The starting design was a nanobody (VHH) modelled against a bacterial MazF family transcriptional regulator, with all three of its CDR loops touching the target.

Target sequence: MGTPAAGSVVLVPFPFSDLSQSKRRPAVVLAEAGRGDWILCQITSKAYADSRAVLLTDDDFECGSLRIESHARPAKLFTAHEGLFISEPGVLTAASLKRIRDTVVTVIQGKP

Starting nanobody: QVQLQESGGGLVQAGGSLRLSCATSTHLFSLYAVAWFRQAPGKEREFVAVLELDDDHTDYANSVKNRFTISRDNAKNTVYLQMNSLKPEDTAVYYCAATNDYGDTKGASSYDNWGQGTQVTVSS

A model of the two together, with the target as the first chain:
């Protein structure tokens, strides 16, 4: 896998532990956190009544795909070291990344 | 690799019930989805039911909806398919399949771990 960048969609182990068999979950890379660590936003197949979820379809990918309608979850932020990234199914367009980042900022500021 | 073992198949009269079991070699919480597929002679393998393990979301083929129920027992690492109101059309080999990968849960190509199958025969 190449060097990660903001907008990369990566598969990461869930819940970022060393369980005997880890789940693989997509997330969008949002920003560097330094020393190979990155800030990510979870992606799920369902919105789970999350009004802040950002819909992702194939049109939101610059390259690659998740192959199903997916939802970035701006309130589901986490950090992970790039050594945990299993693969990169795709890269979001700059516009789609911006929409997610803007929503994350709104969440952090406590705005509706 | 996840190993799967189906059991509970057999011969049953139309209108009867049967419960299939799928024992997994790993904890269910480490899987993304466990599904049942079936294949009748001369036909393509078809989707029956799926349990998505993050949120216990279930889905069913239209032909079995309201008659079949998928469920889990975490302590036994086992997924069940309760089949009620069985019809001769339900006669098939039933396969359990599992994946720990995100994606479409109704397509057989999404599953890389399969059991050997168990025969269900529904007589009229």
């Amino acid at each position: 896998m190449g060097t990660p960048a903001a907008g990369s969609v990566v598969l990461v182990p869930f819940p970022f532990s060393d369980l005997s068999q880890s789940k693989r979950r997509p997330a969008v890379v949002l920003a560097e956190a330094g020393r190979g660590d990155w800030i990510l936003c979870q992606i799920t197949s369902k919105a789970y009544a999350d009004s802040r979820a950002v819909l992702l379809t194939d049109d939101d990918f610059e390259c690659g795909s998740l192959r199903i309608e997916s939802h970035a979850r701006p309130a589901k932020l986490f950090t992970a070291h790039e050594g945990l990234f299993i693969s990169e199914p795709g890269v979001l367009t700059a516009a789609s990344l911006k929409r997610i980042r803007d929503t994350v900022v709104t969440v952090i500021q406590g705005k509706p | 690799q996840v190993q799967l073992q189906e059991s509970g198949g057999g011969l049953v009269q139309a209108g009867g019930s049967l419960r299939l079991s799928c024992a997994t070699s790993t904890h269910l919480f480490s899987l993304y989805a466990v599904a049942w597929f079936r294949q009748a002679p001369g036909k393509e393998r078809e989707f029956v039911a799926v349990l998505e393990l993050d949120d216990d979301h279930t889905d069913y083929a239209n032909s079995v909806k309201n008659r079949f129920t998928i469920s889990r027992d975490n302590a036994k690492n086992t997924v069940y398919l309760q089949m009620n109101s069985l019809k001769p059309e339900d006669t098939a080999v039933y396969y359990c399949a599992a994946t720990n990968d995100y994606g479409d849960t109704k397509g057989a190509s999404s599953y890389d771990n399969w059991g050997q199958g168990t025969q269900v025969t529904v007589s009229s």

Residues are numbered sequentially along each chain, not by an antibody scheme. Every structure and every effect on binding described here was predicted by computation, not measured.

In CDR1, the binder's Phe29 made a backbone hydrogen bond to the target's Lys23, and Tyr32 rested on the target's Arg25. CDR2 supplied acidic side chains: Glu52 and Asp55 paired with the target's Lys46, and Asp54 with its Lys23 and Arg25. In CDR3, Asn100 and Asp101 engaged the target's Arg24, while Tyr102 lay among its Pro26, Thr44, Ser45, Leu66 and Ile68.

Each round introduced mutations into the best nanobody so far, the parent sequence, and was judged against it.

## Round 1

The first mutations were p.Leu31Ile/p.Glu52Ser. Leu31 had only grazed the target's Lys23 and Arg25, whereas Glu52 formed a salt bridge with its Lys46.

The pair was expected to reduce affinity, and the variant could not be placed reliably. Serine cannot make a salt bridge, which may have mattered, although branching closer to the backbone at position 31 could also have contributed.

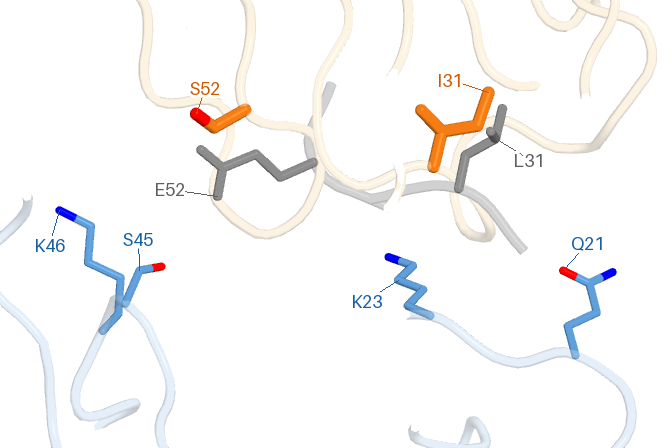
The p.Leu31Ile/p.Glu52Ser sites near target Gln21, Lys23, Ser45 and Lys46, with old side chains gray, new ones orange and target residues blue. Dashes in these pictures mark polar contacts in a single prediction; only those that persist from model to model count as bonds in the text.

## Round 2

In p.Thr26Phe/p.Leu31Asp, both old residues had marginal contacts, Thr26 with the target's Ser20 and Leu31 with its Lys23 and Arg25.

Predicted affinity fell sharply, and no dependable binding geometry emerged. Such light contacts did not explain the result; either residue might have helped shape CDR1.

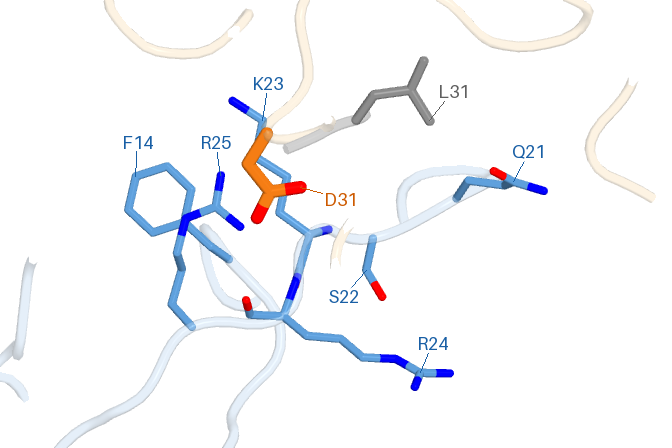
The p.Leu31Asp mutation, overlaid on the parent's pose, near target Lys23, Arg24 and Arg25.

## Round 3

Next came p.Phe29Leu/p.Ser30Thr/p.Leu31Ala/p.Asn100Leu. The backbones of Phe29 and Asn100 had hydrogen-bonded to the target's Lys23 and Arg24, respectively, while Ser30 and Leu31 skimmed the strand around its Lys23.

Weaker binding was expected, with the pose left uncertain. Backbone bonds can survive a substitution, so any harm may have come indirectly, through altered loop shape.

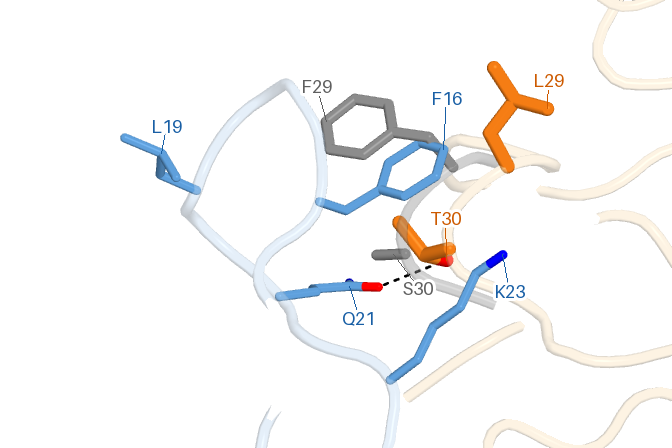
The p.Phe29Leu/p.Ser30Thr sites beside target Phe16, Leu19, Gln21 and Lys23.

## Round 4

The mutations p.Phe29Ile/p.Tyr102Lys replaced two aromatics. Phe29 had its backbone bond to the target's Lys23. Tyr102 filled the site around the target's Pro26, Leu66 and Ile68, hydrogen-bonding to Ser70 and the backbone of Thr44 and Ser45.

A large reduction in affinity was expected, and the model settled on no clear pose. Lysine probably suited that site poorly, bringing positive charge to a basic surface and no ring for packing.

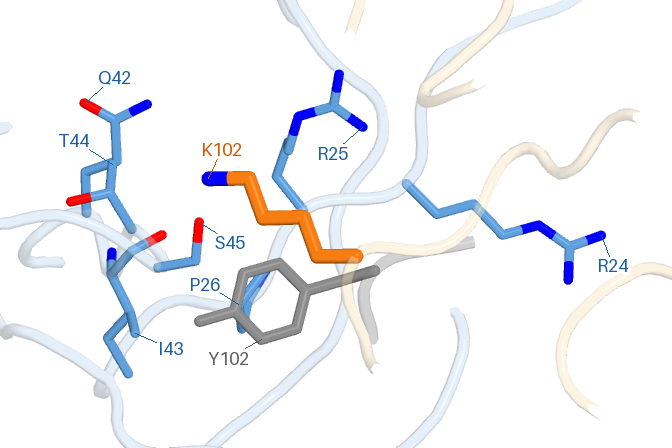
The p.Tyr102Lys mutation, overlaid on the parent's pose, near target Arg24, Pro26, Thr44 and Ser45.

## Round 5

This round combined p.Glu52Ser/p.Asp55Gln/p.Tyr102Phe/p.Asp104Met. Glu52 and Asp55 had paired with the target's Lys46, and Asp55 also touched and hydrogen-bonded to its Tyr48. Tyr102 occupied the site by the target's Pro26, and Asp104 brushed its Ile68.

The set was expected to reduce affinity greatly, and its placement was unreliable. Both the lost charges and the missing tyrosine hydroxyl were plausible causes.

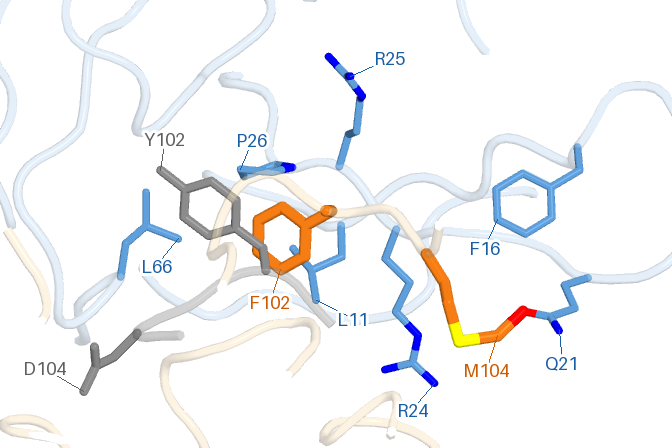
The p.Tyr102Phe/p.Asp104Met sites with target Phe16, Arg24, Arg25, Pro26 and Leu66.

## Round 6

The next variant carried p.Phe29Arg/p.Asp55Glu/p.Thr99Lys/p.Asp104Pro. Phe29 had bonded through its backbone to the target's Lys23, and Asp55 had engaged its Lys46 and Tyr48. Thr99 had no stable partner, and Asp104 hardly reached the target's Ile68.

These mutations were expected to enhance affinity greatly, and the variant became the parent sequence. Pro104 lay against the target's Arg67 and Ile68, perhaps also stiffening CDR3. Arg29 only skimmed the target's Phe16 and Lys23, Glu55 kept just the packing against Tyr48, and Lys99 found no steady partner. Elsewhere, the binder's Ser30 met the target's Phe16, and Tyr32 and Glu52 hydrogen-bonded to its Ser45. No single mutation could be credited.

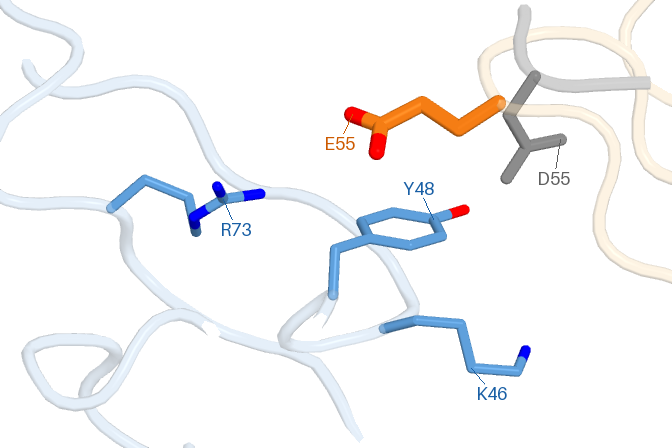
The p.Asp55Glu site beside target Lys46, Tyr48 and Arg73.

## Round 7

With p.Ser30Ile/p.Glu55Met, two polar residues became hydrophobic. Ser30 had rested on the target's Phe16, and Glu55 on its Tyr48.

Affinity was expected to rise, so both mutations were carried forward into a new parent sequence. Ile30 contacted the target's Phe16 and Gln21, while Met55 spread across its Thr44, Lys46 and Tyr48. The binder's Arg29 gained a salt bridge to the target's Asp18, and Asp54 now also leaned on Arg25. Broader nonpolar contact apparently helped outweigh the loss of the binder's Tyr32 bond to target Ser45 and its Glu52 bridge to target Lys46.

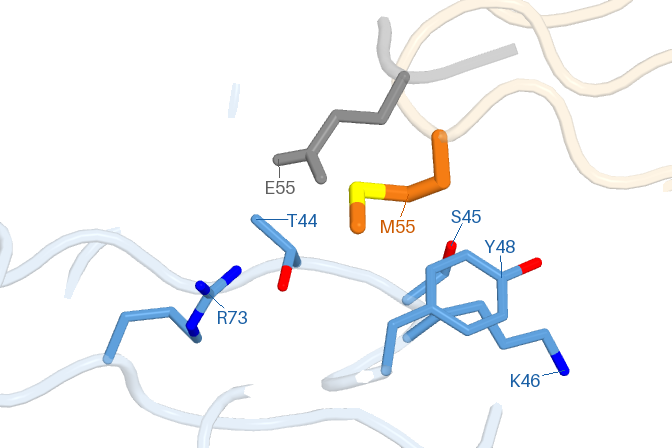
The p.Glu55Met site among target Thr44, Ser45, Lys46, Tyr48 and Arg73.

## Round 8

The pair p.Leu31Ala/p.Tyr32Asn shortened neighbouring side chains. Both had met the target's Arg25, Leu31 through a backbone hydrogen bond and Tyr32 through packing.

The prediction was for much lower affinity, without a trustworthy pose. An aromatic ring stacks well against arginine, and asparagine probably could not cover the same surface. Losing Leu31 may have added to the cost.

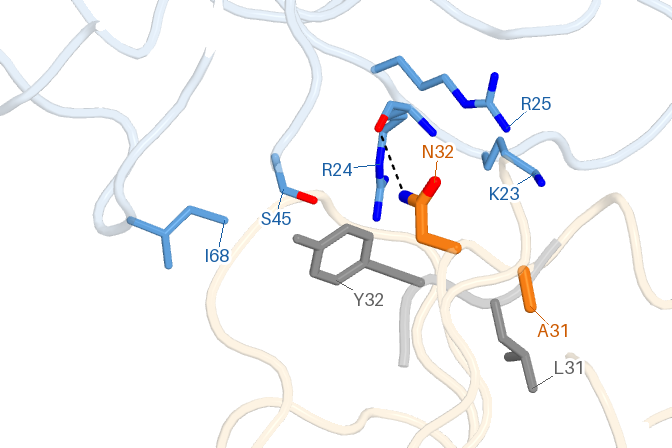
The p.Leu31Ala/p.Tyr32Asn sites near target Lys23, Arg24, Arg25 and Ser45.

## Round 9

Aromatics were introduced by p.Arg29Tyr/p.Pro104Phe. Arg29 had lain against the target's Phe16 and paired with its Asp18, while Pro104 contacted its Arg67 and Ile68.

This change was expected to reduce affinity. Tyr29 hydrogen-bonded to the backbone of the target's Phe14 and Pro15 and touched Pro15, Phe16 and Lys23, but Phe104 scarcely reached Ile68. The binder's Ile30 lost the target's Phe16, and Met55 lost Thr44 and Lys46. New contacts, including a restored bridge from Glu52 to target Lys46, seemingly could not repay the lost packing and the Asp18 bridge.

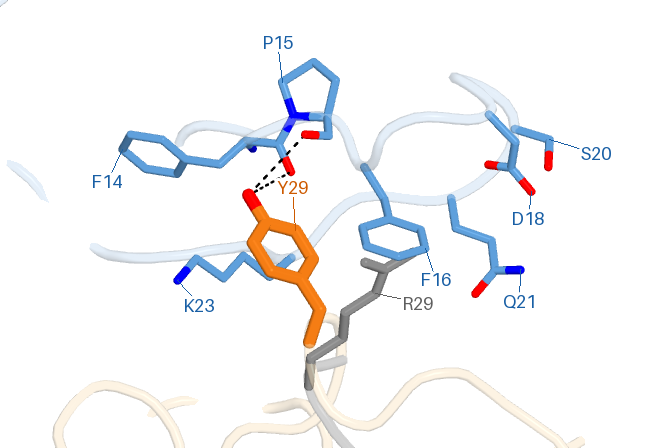
The p.Arg29Tyr site beside target Phe14, Pro15, Phe16, Asp18 and Lys23.

## Round 10

All three loops changed in p.Arg29Thr/p.Glu52Tyr/p.Asp54Glu/p.Asn100Trp. Arg29 had engaged the target's Phe16 and Asp18, Glu52 its Ser45, and Asp54 its Lys23 and Arg25. The Asn100 backbone now bonded to the target's Arg25.

A steep drop in affinity was expected, and the complex could not be modelled with confidence. Threonine could not preserve the Asp18 bridge, and the new aromatics may have crowded the interface.

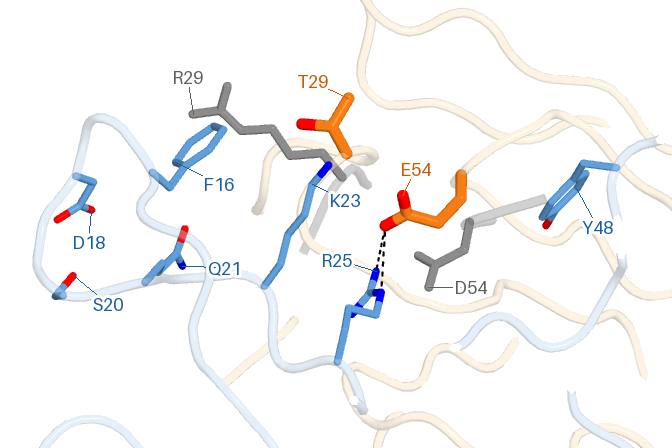
The p.Arg29Thr/p.Asp54Glu sites with target Phe16, Asp18, Lys23 and Arg25.

## Round 11

Under p.Arg29Ser/p.His57Asp, the residues replaced were Arg29, partner of the target's Phe16 and Asp18, and His57, which touched its Lys46 and hydrogen-bonded to its Tyr48.

Expected affinity went down. Ser29 made only glancing contact with the target's Phe16 and Lys23. Asp57 gained a salt bridge to Lys46 but lacked the Tyr48 bond. The new ion pair apparently did not compensate for what the two positions gave up.

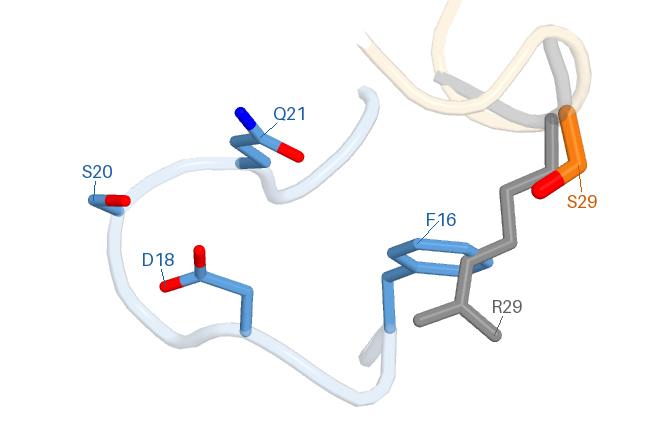
The p.Arg29Ser site near target Phe16, Asp18, Ser20 and Gln21.

## Round 12

The set p.Arg29Lys/p.Glu52Trp/p.Asp101Asn/p.Gly103Leu followed. Arg29 and Asp101 had formed salt bridges with the target's Asp18 and Arg24, respectively. Glu52 bonded to its Ser45, and Gly103 sat lightly by its Leu66 and Ile68.

Affinity was expected to be far lower, and no convincing pose was found. Neutralizing Asp101 or adding bulk at 52 and 103 could each have been responsible, so little was learned about lysine at 29.

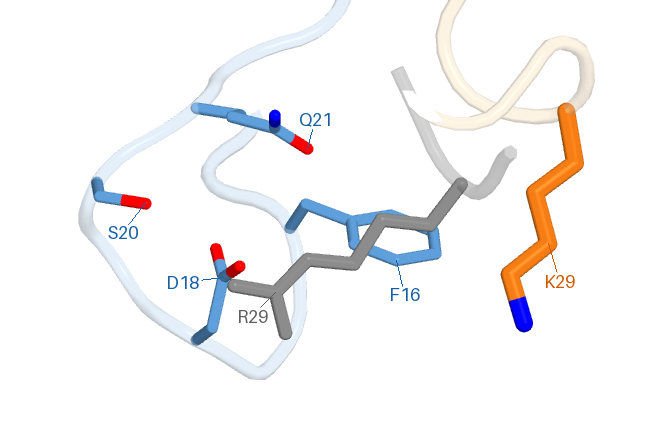
The p.Arg29Lys site near target Phe16, Asp18, Ser20 and Gln21.

## Round 13

Two charges were removed by p.Arg29Phe/p.Asp54Gln. Arg29 had contacted the target's Phe16 and Asp18, and Asp54 had bridged its Lys23 and Arg25.

The mutations were expected to reduce affinity substantially. Phe29 still touched the target's Phe16, while Gln54 rested on Lys23 and hydrogen-bonded to Arg25. Both positions stayed in contact but lost their salt bridges, suggesting that complementary charge mattered here.

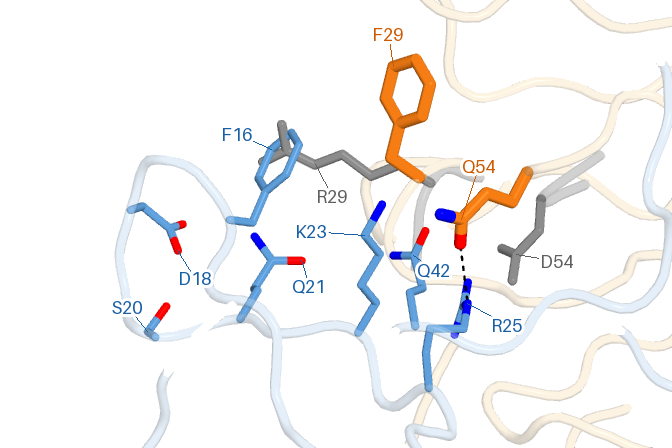
The p.Arg29Phe/p.Asp54Gln sites with target Phe16, Asp18, Lys23 and Arg25.

## Round 14

Within CDR3, p.Tyr102Glu/p.Pro104Ala replaced the tyrosine lodged among the target's Pro26, Thr44, Ser45, Leu66 and Ile68, and the proline beside its Arg67 and Ile68.

Much weaker binding was predicted, with the pose unresolved. Glutamate probably fitted this partly hydrophobic site poorly despite the basic residues nearby, and alanine may have loosened the loop.

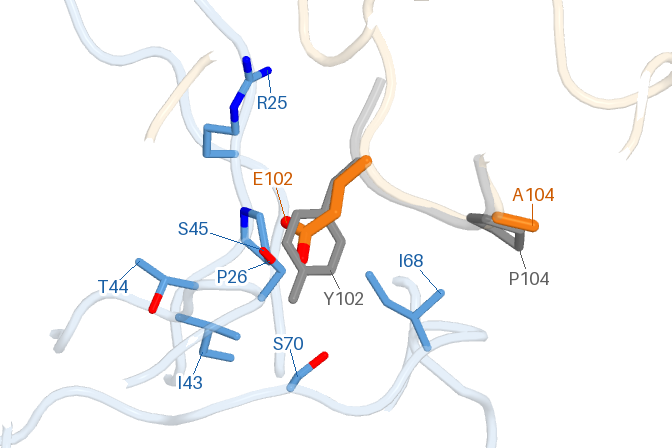
The p.Tyr102Glu/p.Pro104Ala mutations, overlaid on the parent's pose, near target Pro26, Thr44, Ser45, Ile68 and Ser70.

## Round 15

Earlier acidic residues returned in p.Met55Glu/p.Pro104Asp. Met55 had covered the target's Thr44, Lys46 and Tyr48, and Pro104 its Arg67 and Ile68.

This was expected to reduce affinity by a wide margin. Glu55 kept the target's Tyr48 and gained a salt bridge to Arg73, while Asp104 merely grazed Ile68. The binder's Tyr32 and Glu52 recovered their bonds to target Ser45 and Lys46. Packing at 55 and 104 therefore seemed worth more than these polar contacts.

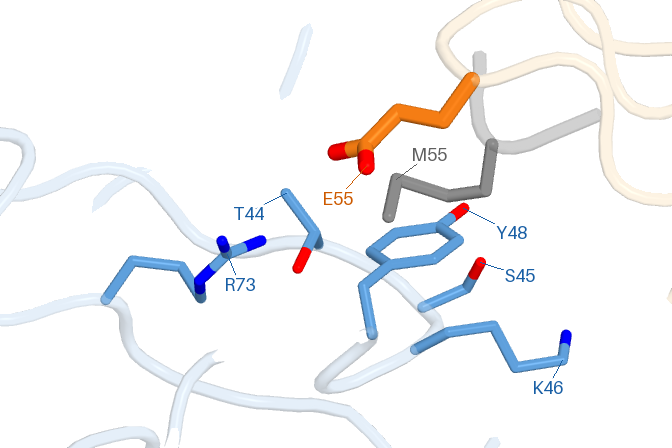
The p.Met55Glu site among target Thr44, Lys46, Tyr48 and Arg73.

## Round 16

In p.Arg29Ile/p.Met55Phe, the outgoing Arg29 had met the target's Phe16 and Asp18, and Met55 its Thr44, Lys46 and Tyr48.

The expected loss of affinity was large, although the binder's Glu52 again paired with the target's Lys46. Ile29 retained only the Phe16 contact, and Phe55 only Tyr48. Isoleucine offered no charge for Asp18, and a rigid ring perhaps could not follow the surface as methionine had.

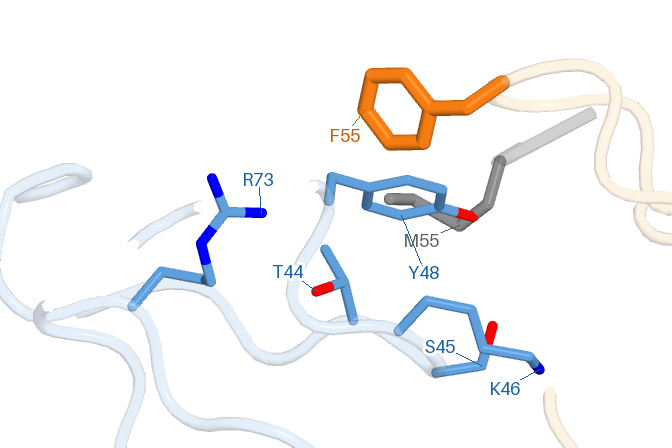
The p.Met55Phe site among target Thr44, Lys46, Tyr48 and Arg73.

## Round 17

Each side chain grew in p.Met55Tyr/p.Asn100Trp/p.Gly103Val/p.Pro104Met. Met55 had spanned the target's Thr44, Lys46 and Tyr48, and the Asn100 backbone bonded to its Arg25. Gly103 and Pro104 lay along its Leu66 to Ile68 loop.

Together they were expected to reduce affinity severely, and the binding mode was left undetermined. Replacing both glycine and proline may have reshaped CDR3 around Tyr102.

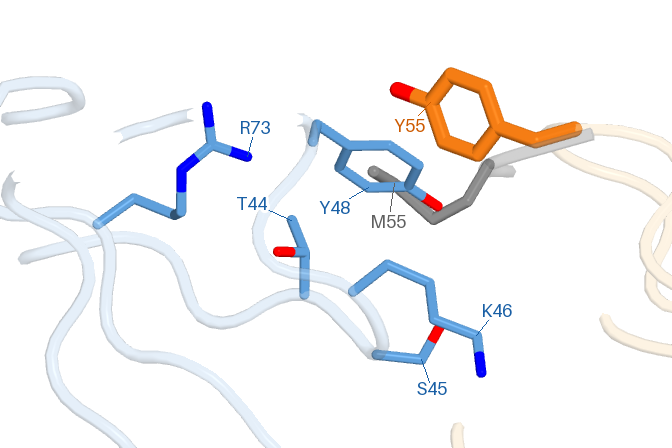
The p.Met55Tyr site among target Thr44, Lys46, Tyr48 and Arg73.

## The design and its target

The best design overall came from round 7 and differed from the start by p.Phe29Arg/p.Ser30Ile/p.Asp55Met/p.Thr99Lys/p.Asp104Pro. Its interface was modelled with confidence, and its expected affinity was far higher than that of the starting nanobody.

Final nanobody: QVQLQESGGGLVQAGGSLRLSCATSTHLRILYAVAWFRQAPGKEREFVAVLELDMDHTDYANSVKNRFTISRDNAKNTVYLQMNSLKPEDTAVYYCAAKNDYGPTKGASSYDNWGQGTQVTVSS

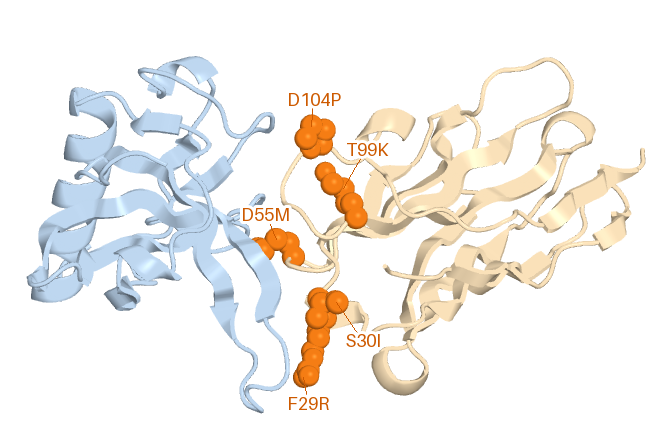
The whole final complex, with the target pale blue, the binder pale orange and side chains that differ from the start as orange spheres.

Because mutations always came in groups, preferences at single positions remained inferences. The predictions favored tyrosine at binder position 102, combining packing by the target's Pro26, Leu66 and Ile68 with hydrogen bonds to its Thr44, Ser45 and Ser70. They favored acidic Asp54 and Asp101 opposite the target's Lys23, Arg24 and Arg25, with the binder's Leu31, Tyr32 and Asn100 supporting Arg25. The binder's Glu52 and His57 supplied hydrogen bonds to the target's Ser45 and Tyr48.

Around that core, the preferred binder residues were arginine at 29 for the target's Asp18, isoleucine at 30 for its Phe16, flexible methionine at 55 across its Thr44, Lys46 and Tyr48, and compact proline at 104 beside its Arg67 and Ile68. The predictions disfavored variants that replaced Tyr102, neutralized Asp54 or Asp101, added bulk at 52, 100 or 103, or traded the packing at 55 and 104 for aromatic rings or extra charges.